# Mutational analysis of a minibinder against a DUF493 protein

The target is a DUF493 domain-containing protein from Acidithiobacillaceae.

Target sequence: MKTETRQADDFPHLHHVKVIGQHADLLGAVREAVEPHAPDLPESAFALRPSSQGQYLSVTISLEIQNEAQLLNIYTAVKAVDGVILCL

Starting binder sequence: GPSFDDDFDALIERLISYQQAFEAIIREYRRRRGGDDDDDDEEATRLIILFQIALNRFFPPRLP

Backbone model:
């Protein structure tokens, strides 16, 4: 029961934030939202794809998270983007 | 039968519904504890985000 301090909770670590939404420029909007909290991410850190039937767009943000505050700030920022429906 | 791609969109729809229900439950719980001000909305949002971060570990990461 005391395994809450597993490796996935240690920082820094690689994290893959998934942002699902319906926005004409979801990638651009998400990139702008993330920039203040993780500046200088390369374009390759962001992957855009449509969902299987094209109803949604998915942006995956792959980055090395330095601390819990950064992770929370990123989720807060992307969740606030217009057209974002789901974050995972 | 439907492909995995078809099932993925259906999964997204289900997750959206669960998130909306979860958000409504948390906001109602906070409201009934006597929270009718804006501070309770911020705390509810934080709890929802922590839940989503925890869920991330149960979904396999996908590379682009």

All structures and binding effects here are computed predictions that await experimental confirmation.

## Trial 1: Asp5→Glu + Phe8→Glu

In the binder's first helix, the Asp5 backbone hydrogen-bonds to target Ser52, which Phe8 only grazes. The double mutation yields a binder predicted to grip more firmly than the starting design, and it becomes the reference, the best design so far.

Glu5 makes no stable contact, but Glu8 forms a salt bridge with target Arg49 and hydrogen-bonds with Ser52. A carboxylate probably suits this polar patch better than a phenyl ring, although the two mutations are not separated.

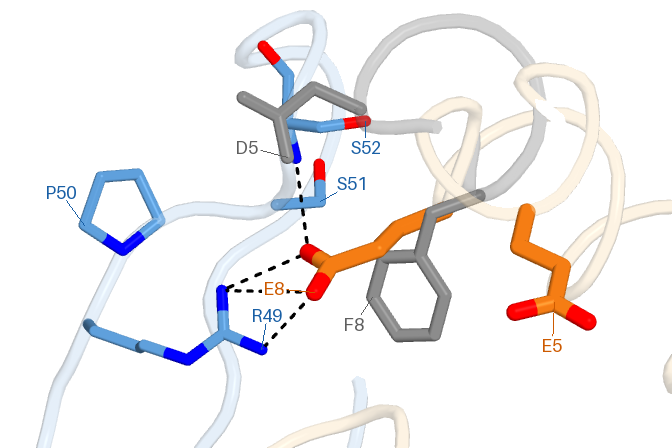
Phe8→Glu + Asp5→Glu near target Arg49 and Ser52, with old side chains in gray, new ones in orange and target residues in blue. The close-ups each come from a single predicted structure, whose polar contacts are dashed; a bond that most other predictions lack is treated as absent in the text.

## Trial 2: Asp9→Pro + Ile53→Ala

Binder Asp9, in the first helix, hydrogen-bonds to the target loop running from Ser51 to Tyr56. Ile53, in the second helix, rests against target Leu71 and Tyr75. The pair seems to hurt predicted binding, and the reference stands.

Pro9 merely brushes target Gln53, Ala53 reaches only Tyr75, and binder Glu8 loses its salt bridge. Proline cannot replace the carboxylate's hydrogen bonds and may distort the helix, while alanine buries less surface. Either could account for the loss.

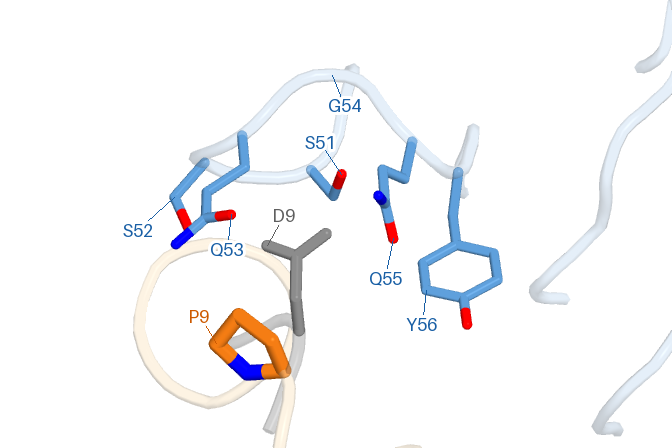
Asp9→Pro beside the target loop from Ser51 to Tyr56.

## Trial 3: Ile12→Val

Ile12, in the binder's first helix, lies against target Ile20 and Tyr56. For the valine variant, the modelled interface binds better, making it the reference.

Val12 keeps both partners. The binder's terminal Pro64 now reaches target Ile20, while binder Leu15 leaves target Leu86. The smaller side chain may let the binder settle differently, but the contacts offer no clear explanation.

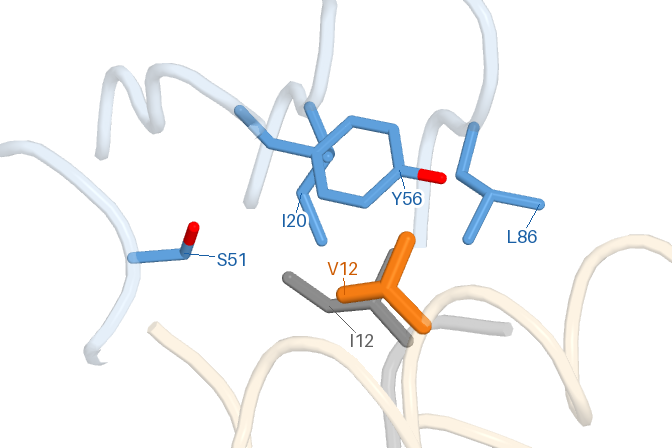
Ile12→Val with target Ile20, Ser51, Tyr56 and Leu86.

## Trial 4: Asp9→His + Leu63→Trp

Binder Asp9 bonds to the target loop, while Leu63, in the binder's tail, touches target Lys18 and Leu88 and hydrogen-bonds through its backbone to Arg49. Computed against the reference, the outcome is strongly negative for binding, and both mutations are dropped.

His9 has no lasting contact, Trp63 only skims the surface, and binder Glu8 lets go of target Ser52. Loss of the loop's hydrogen bonds is a likely cause, though the bulky tryptophan may contribute.

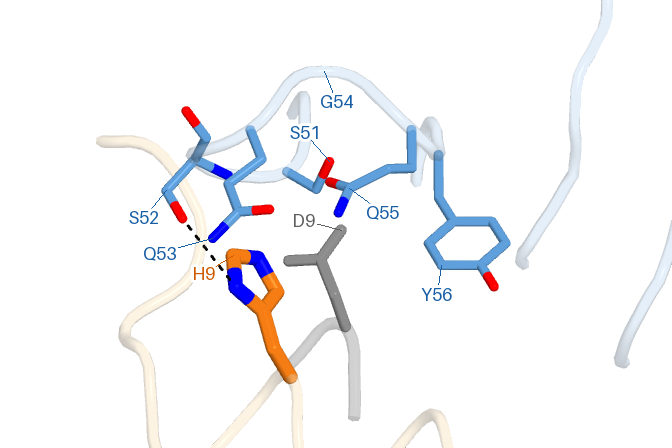
Asp9→His with target residues Ser51 to Tyr56.

## Trial 5: Ile53→Met

Binder Ile53 sits against Leu71 and Tyr75 on a target helix. Methionine yields a binder expected to grip about as firmly as the reference, which is retained.

Met53 touches the same two residues. Binder Gln52 gains contact with target Cys87, and binder Arg46 loses contact with target Leu72. This patch apparently accepts either a branched or a flexible hydrophobic side chain of similar size.

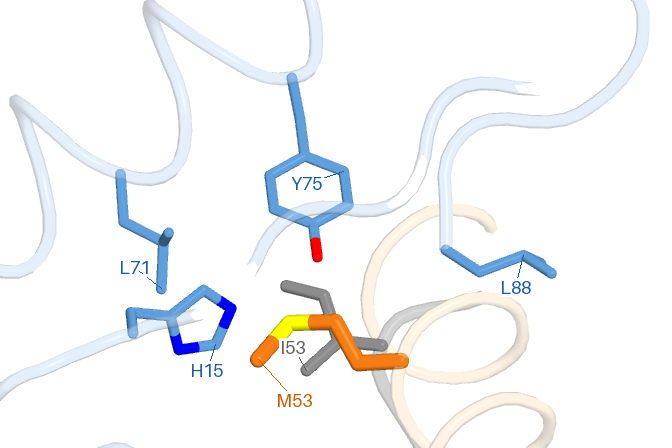
Ile53→Met among target His15, Leu71, Tyr75 and Leu88.

## Trial 6: Val12→Ile + Glu13→Ala + Ile16→Arg + Asn56→Lys

In the binder's first helix, Val12 touches target Ile20 and Tyr56, Glu13 hydrogen-bonds to Tyr56, and Ile16 contacts target Tyr56, Ile85 and Leu86. In the second, Asn56 bonds to the backbone of target His16 and Leu88. Together the mutations seem to help predicted binding, and all four enter the reference.

Ile12 keeps the same partners, Ala13 disengages, and Arg16 retains only target Ile85. Lys56 bonds to the same backbone sites as asparagine, and binder Glu23 gains a salt bridge with target Lys79. Lysine's charged amine may engage backbone carbonyls more strongly, but no single mutation can be credited.

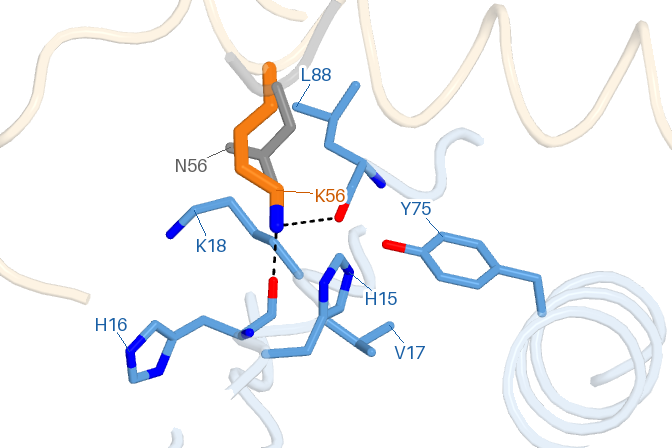
Asn56→Lys near target His15 to Lys18, Tyr75 and Leu88.

## Trial 7: Ile49→Leu

Ile49, in the binder's second helix, contacts target Leu72 and Tyr75. For the leucine variant, the interface is predicted to bind worse, so isoleucine stays.

Leu49 meets the same residues, and the backbone of binder Asp6 adds a hydrogen bond to target Gln53. These contacts do not explain the decline, although isoleucine's branching may fit the surface more closely.

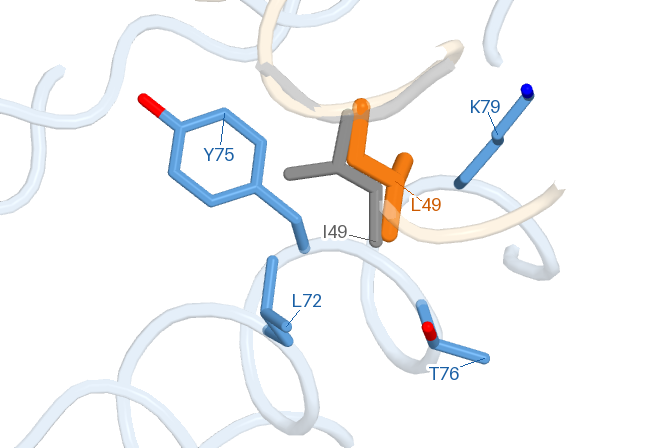
Ile49→Leu facing target Leu72, Tyr75, Thr76 and Lys79.

## Trial 8: Glu5→Asp + Lys56→Asn

Binder Glu5 has no stable partner, whereas Lys56 bonds to the backbone of target His16 and Leu88. Both return to their starting identities. Relative to the reference, the computed effect on binding is strongly negative, and the variant is set aside.

Asp5 is also unengaged. Asn56 keeps the His16 bond but loses the one to Leu88, and binder Phe59 leaves target Lys18. Position 56 is therefore the likelier cause. Leu88 ends the target chain, so its terminal carboxylate may favor a positive partner.

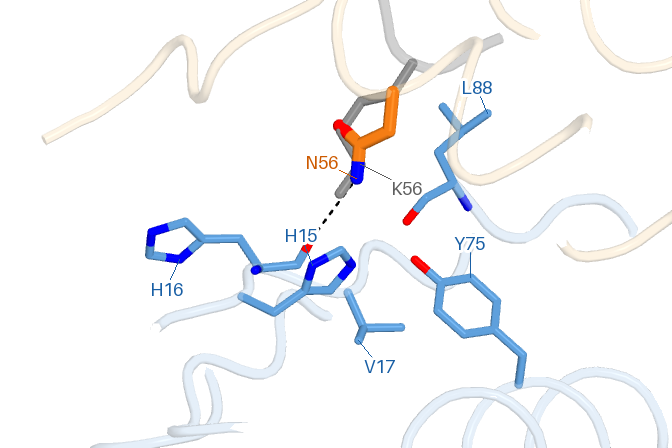
Lys56→Asn near target His16, Tyr75 and Leu88.

## Trial 9: Glu5→Asp + Glu8→Phe + Arg16→Ile + Lys56→Asn

The same two reversions are joined by two more, at binder Glu8, which pairs with target Arg49, and binder Arg16, which touches target Ile85. The resulting binder is predicted to grip far less firmly than the reference and is not kept.

Asp5 and Phe8 hold no contact, and binder Asp9 loses its bonds to target Gln53 and Gln55. Ile16 adds target Leu86, and Asn56 makes both backbone bonds, apparently without compensating. Glu8 may help seat Asp9 as well as supplying a salt bridge.

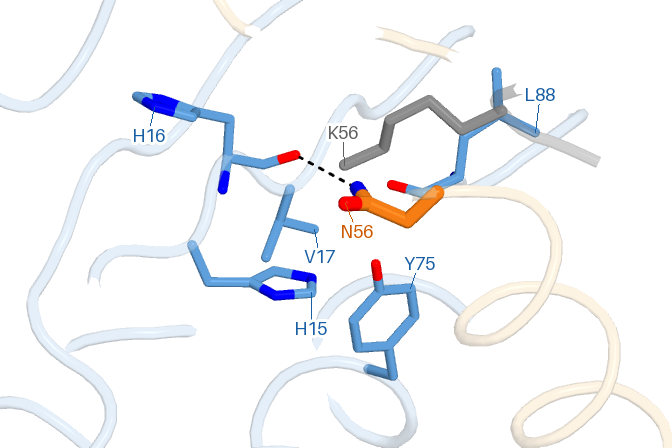
Lys56→Asn with target His15, His16, Val17, Tyr75 and Leu88.

## Trial 10: Gln52→Leu + Pro64→Gln

Gln52, in the binder's second helix, hydrogen-bonds to target Lys79 and the Cys87 backbone. The backbone of binder Pro64 bonds to target Arg49. In the model these mutations appear to hurt binding, leaving the reference unchanged.

Leu52 trades its hydrogen bonds for nonpolar contact with target Leu88, and Gln64 only brushes target His16 and Lys18. The added hydrophobic contact probably does not repay the lost polar bonds.

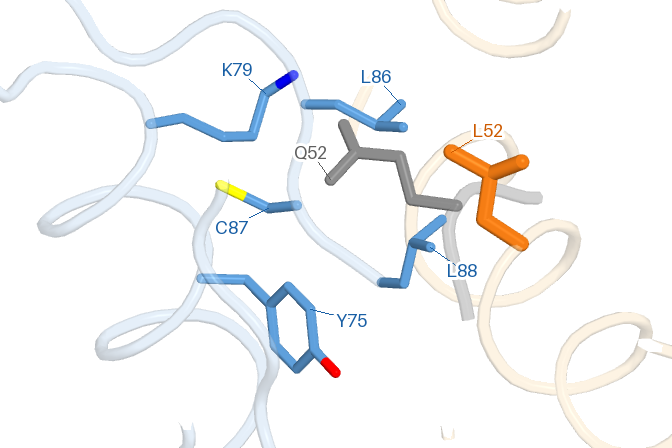
Gln52→Leu near target Lys79, Cys87 and Leu88.

## Trial 11: Asp9→His + Ala13→Ile + Arg46→Ile

Binder Asp9 holds the target loop, and Ala13 has no regular partner. Arg46, in the second helix, forms a salt bridge with target Glu68 and touches Leu72. For this variant, predicted binding is far worse, and the reference stands.

The binder cannot be placed reliably, so its new contacts are unknown. Removing a charged anchor from each helix is a plausible cause.

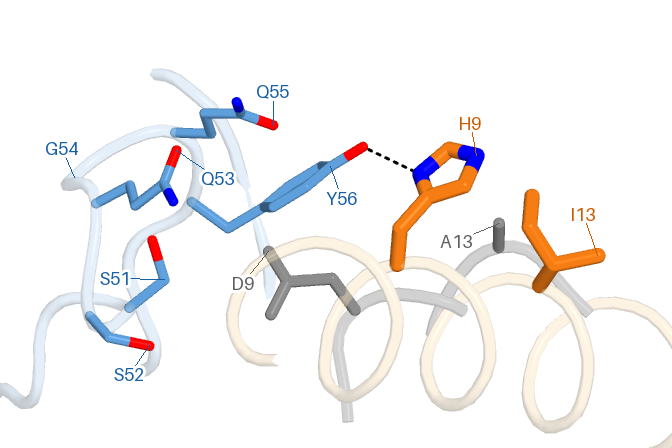
Asp9→His + Ala13→Ile beside target Ser51 to Tyr56.

## Trial 12: Gln19→Ser + Pro64→Gln

Gln19, in the binder's first helix, lightly contacts target Lys79, Ile85 and Leu86, while the backbone of binder Pro64 bonds to target Arg49. Computed against the reference, the outcome is positive for binding, and both mutations are carried forward.

Neither new residue makes more than marginal contact. However, the backbone of binder Leu63 gains hydrogen bonds to target Lys18 and Arg49, and binder Glu8 gains one to target Ser52 as Asp9 loses one. A repositioned tail may outweigh the accompanying loss of binder Glu23's salt bridge. Since Gln64 is tolerated here, Leu52 looks the likelier liability in trial 10.

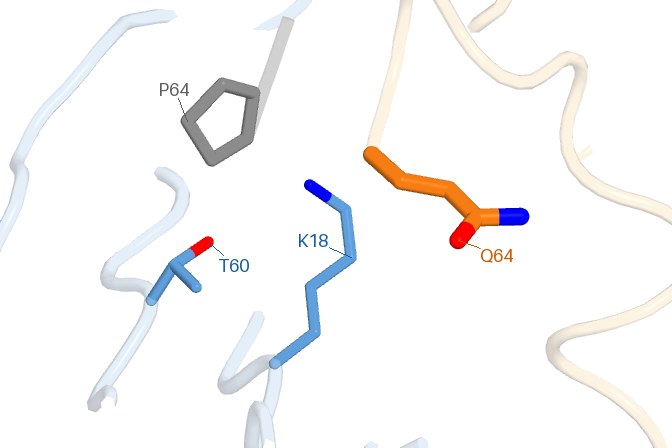
Pro64→Gln near target Lys18 and Thr60.

## Trial 13: Asp6→Glu

Asp6, early in the binder's first helix, has no persistent target contact. Glutamate yields a binder predicted to hold about as firmly as the reference and is not adopted.

Glu6 is equally unengaged, so lengthening the side chain while keeping its charge presumably changes little.

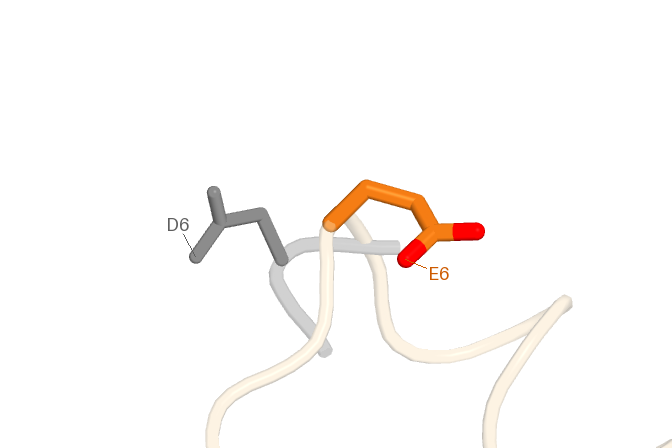
Asp6→Glu, with no target residue near enough to show.

## Trial 14: Asp39→Ala

Asp39 lies in the loop between the binder's helices, without a stable target partner. The mutation seems not to matter for computed binding, and the reference is retained.

Ala39 also finds no partner, suggesting that this charge contributes little to recognition.

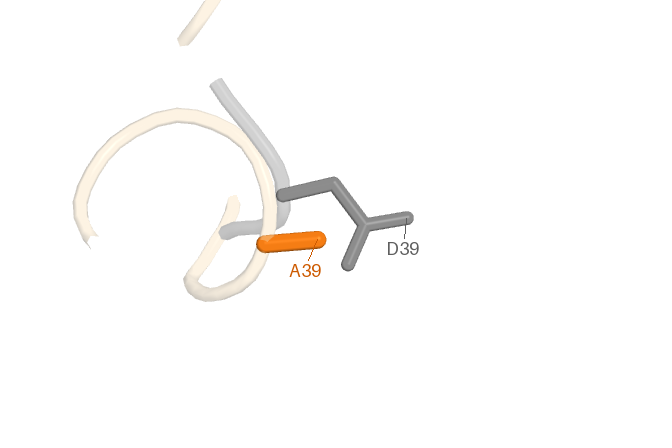
Asp39→Ala, with no target residue in range.

## Trial 15: Asp7→Arg + Leu50→Tyr + Gln52→Asn

Binder Asp7, in the first helix, grazes target Gln53. In the second, Leu50 has no lasting contact, and Gln52 only skims target Lys79, Cys87 and Leu88. For the triple variant, the modelled interface binds better, and it becomes the reference.

Tyr50 hydrogen-bonds to target Glu68 and lies against Leu71, while Arg7 is unengaged and Asn52 marginal. Binder Asp9 adds a bond to the target Gly54 backbone, and binder Glu23 regains its salt bridge. Tyrosine's reach and hydroxyl offer the most direct explanation, though it is not tested alone.

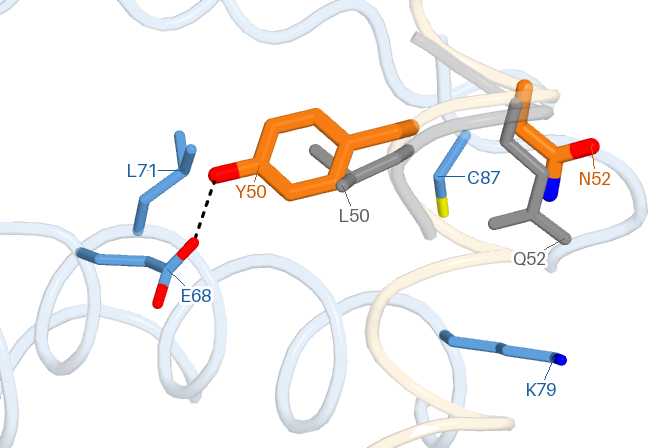
Leu50→Tyr + Gln52→Asn with target Glu68, Leu71, Lys79 and Cys87.

## Trial 16: Glu5→Gln + Arg46→Leu + Tyr50→Glu + Leu55→Phe

Binder Glu5 now touches target Ser52. In the second helix, Arg46 and Tyr50 both bond to target Glu68, and Leu55 brushes target Leu88. Against the reference, the computed result is strongly negative for binding, and nothing is kept.

No dependable binding arrangement emerges. The mutations remove both partners of target Glu68 and put a negative charge nearby, so repulsion may compound the lost bonds.

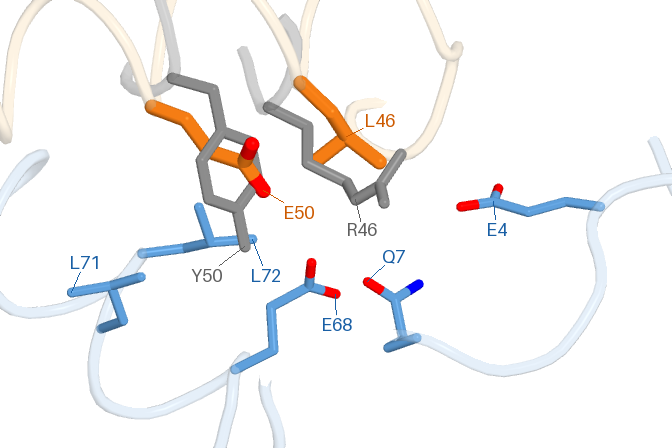
Arg46→Leu + Tyr50→Glu, laid onto the earlier design's pose, near target Glu68, Leu71 and Leu72.

## Trial 17: Asp9→Ile + Arg16→Phe + Ile53→Arg

Binder Asp9 bonds along the target loop, Arg16 touches target Ile85, and Ile53 now rests on target His15 and Tyr75. The mutations yield a binder expected to grip far less firmly, and the reference remains.

The binder's position is too uncertain to assign contacts. Isoleucine cannot accept the loop's hydrogen bonds, and Arg53 would bring charge onto a largely nonpolar patch, so both are plausible causes.

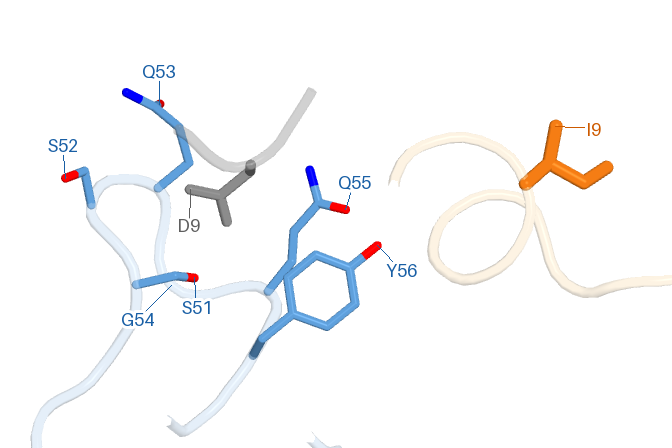
Asp9→Ile, superimposed on the earlier design's pose, beside target Ser51 to Tyr56.

## Trial 18: Glu8→Tyr + Asp37→Gly + Lys56→Asn

Binder Glu8 engages target Arg49, Ser51 and Ser52. Asp37, in the binder's connecting loop, is unengaged, and Lys56 bonds to target His16 and Leu88. The combination appears to hurt predicted binding severely and is discarded.

The binder adopts a different pose, with Tyr8 and Asn56 lacking stable contacts and Gly37 grazing target Lys18 and Thr60. Glu8 and Lys56 probably help set the binder's orientation.

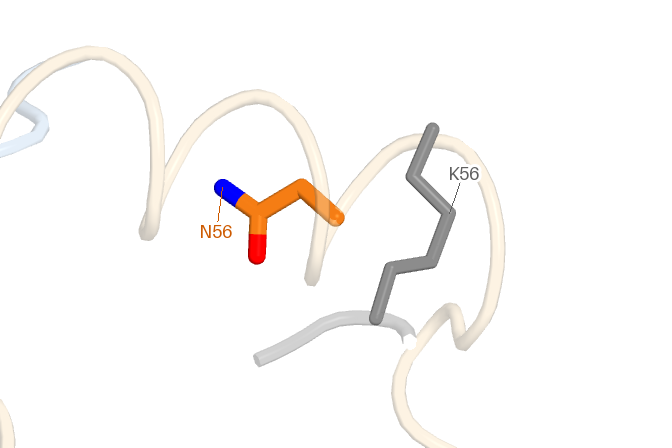
Lys56→Asn, with the old binder laid onto the new pose and no target residue close enough to show.

## Final design

The best design is the reference from trial 15, which has a confidently modelled interface and is predicted to bind far better than the start.

Final binder sequence: GPSFEDREDALIARLRSYSQAFEAIIREYRRRRGGDDDDDDEEATRLIIYFNIALKRFFPPRLQ

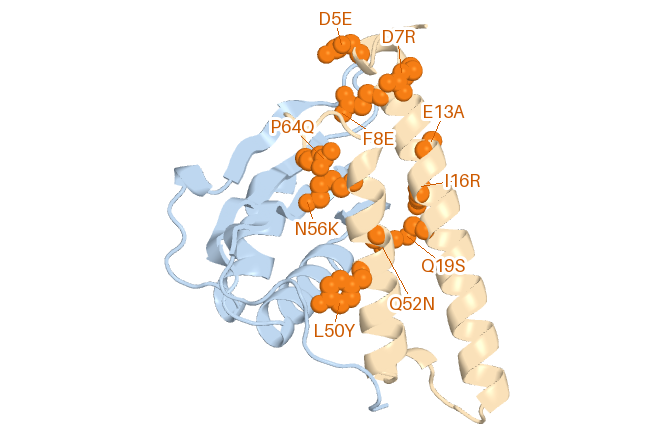
The final complex, with the target in pale blue, the binder in pale orange and side chains that differ from the start as orange spheres.

## What the target wants from a binder

On the binder's first helix, the predictions favor two adjacent acids: Glu8 for target Arg49 and Ser52, and Asp9 for target Ser51 and the loop backbone that follows. Position 12 suits a branched hydrophobic residue against target Ile20 and Tyr56. Valine does better in the one direct comparison, although the final design carries isoleucine. Binder Glu23 adds a salt bridge to target Lys79.

On the second helix, they favor Arg46 and Tyr50 as partners for target Glu68, with Ile49 and either isoleucine or methionine at 53 covering the patch around target Tyr75. Lysine is favored at 56, bonding to the backbone of target His16 and Leu88. In the tail, Phe59 and Leu63 add contacts around target Lys18, while the mutations at binder positions 6 and 39 matter little.

The predictions disfavor replacing Asp9, placing an aromatic ring at 8, returning 56 to asparagine, making 46 or 52 hydrophobic, putting an acid at 50, and shrinking or charging 53. These warnings are inferred from combined mutations. Only Ile49→Leu weakens predicted binding when tested alone, suggesting that side-chain shape matters there as well as hydrophobicity.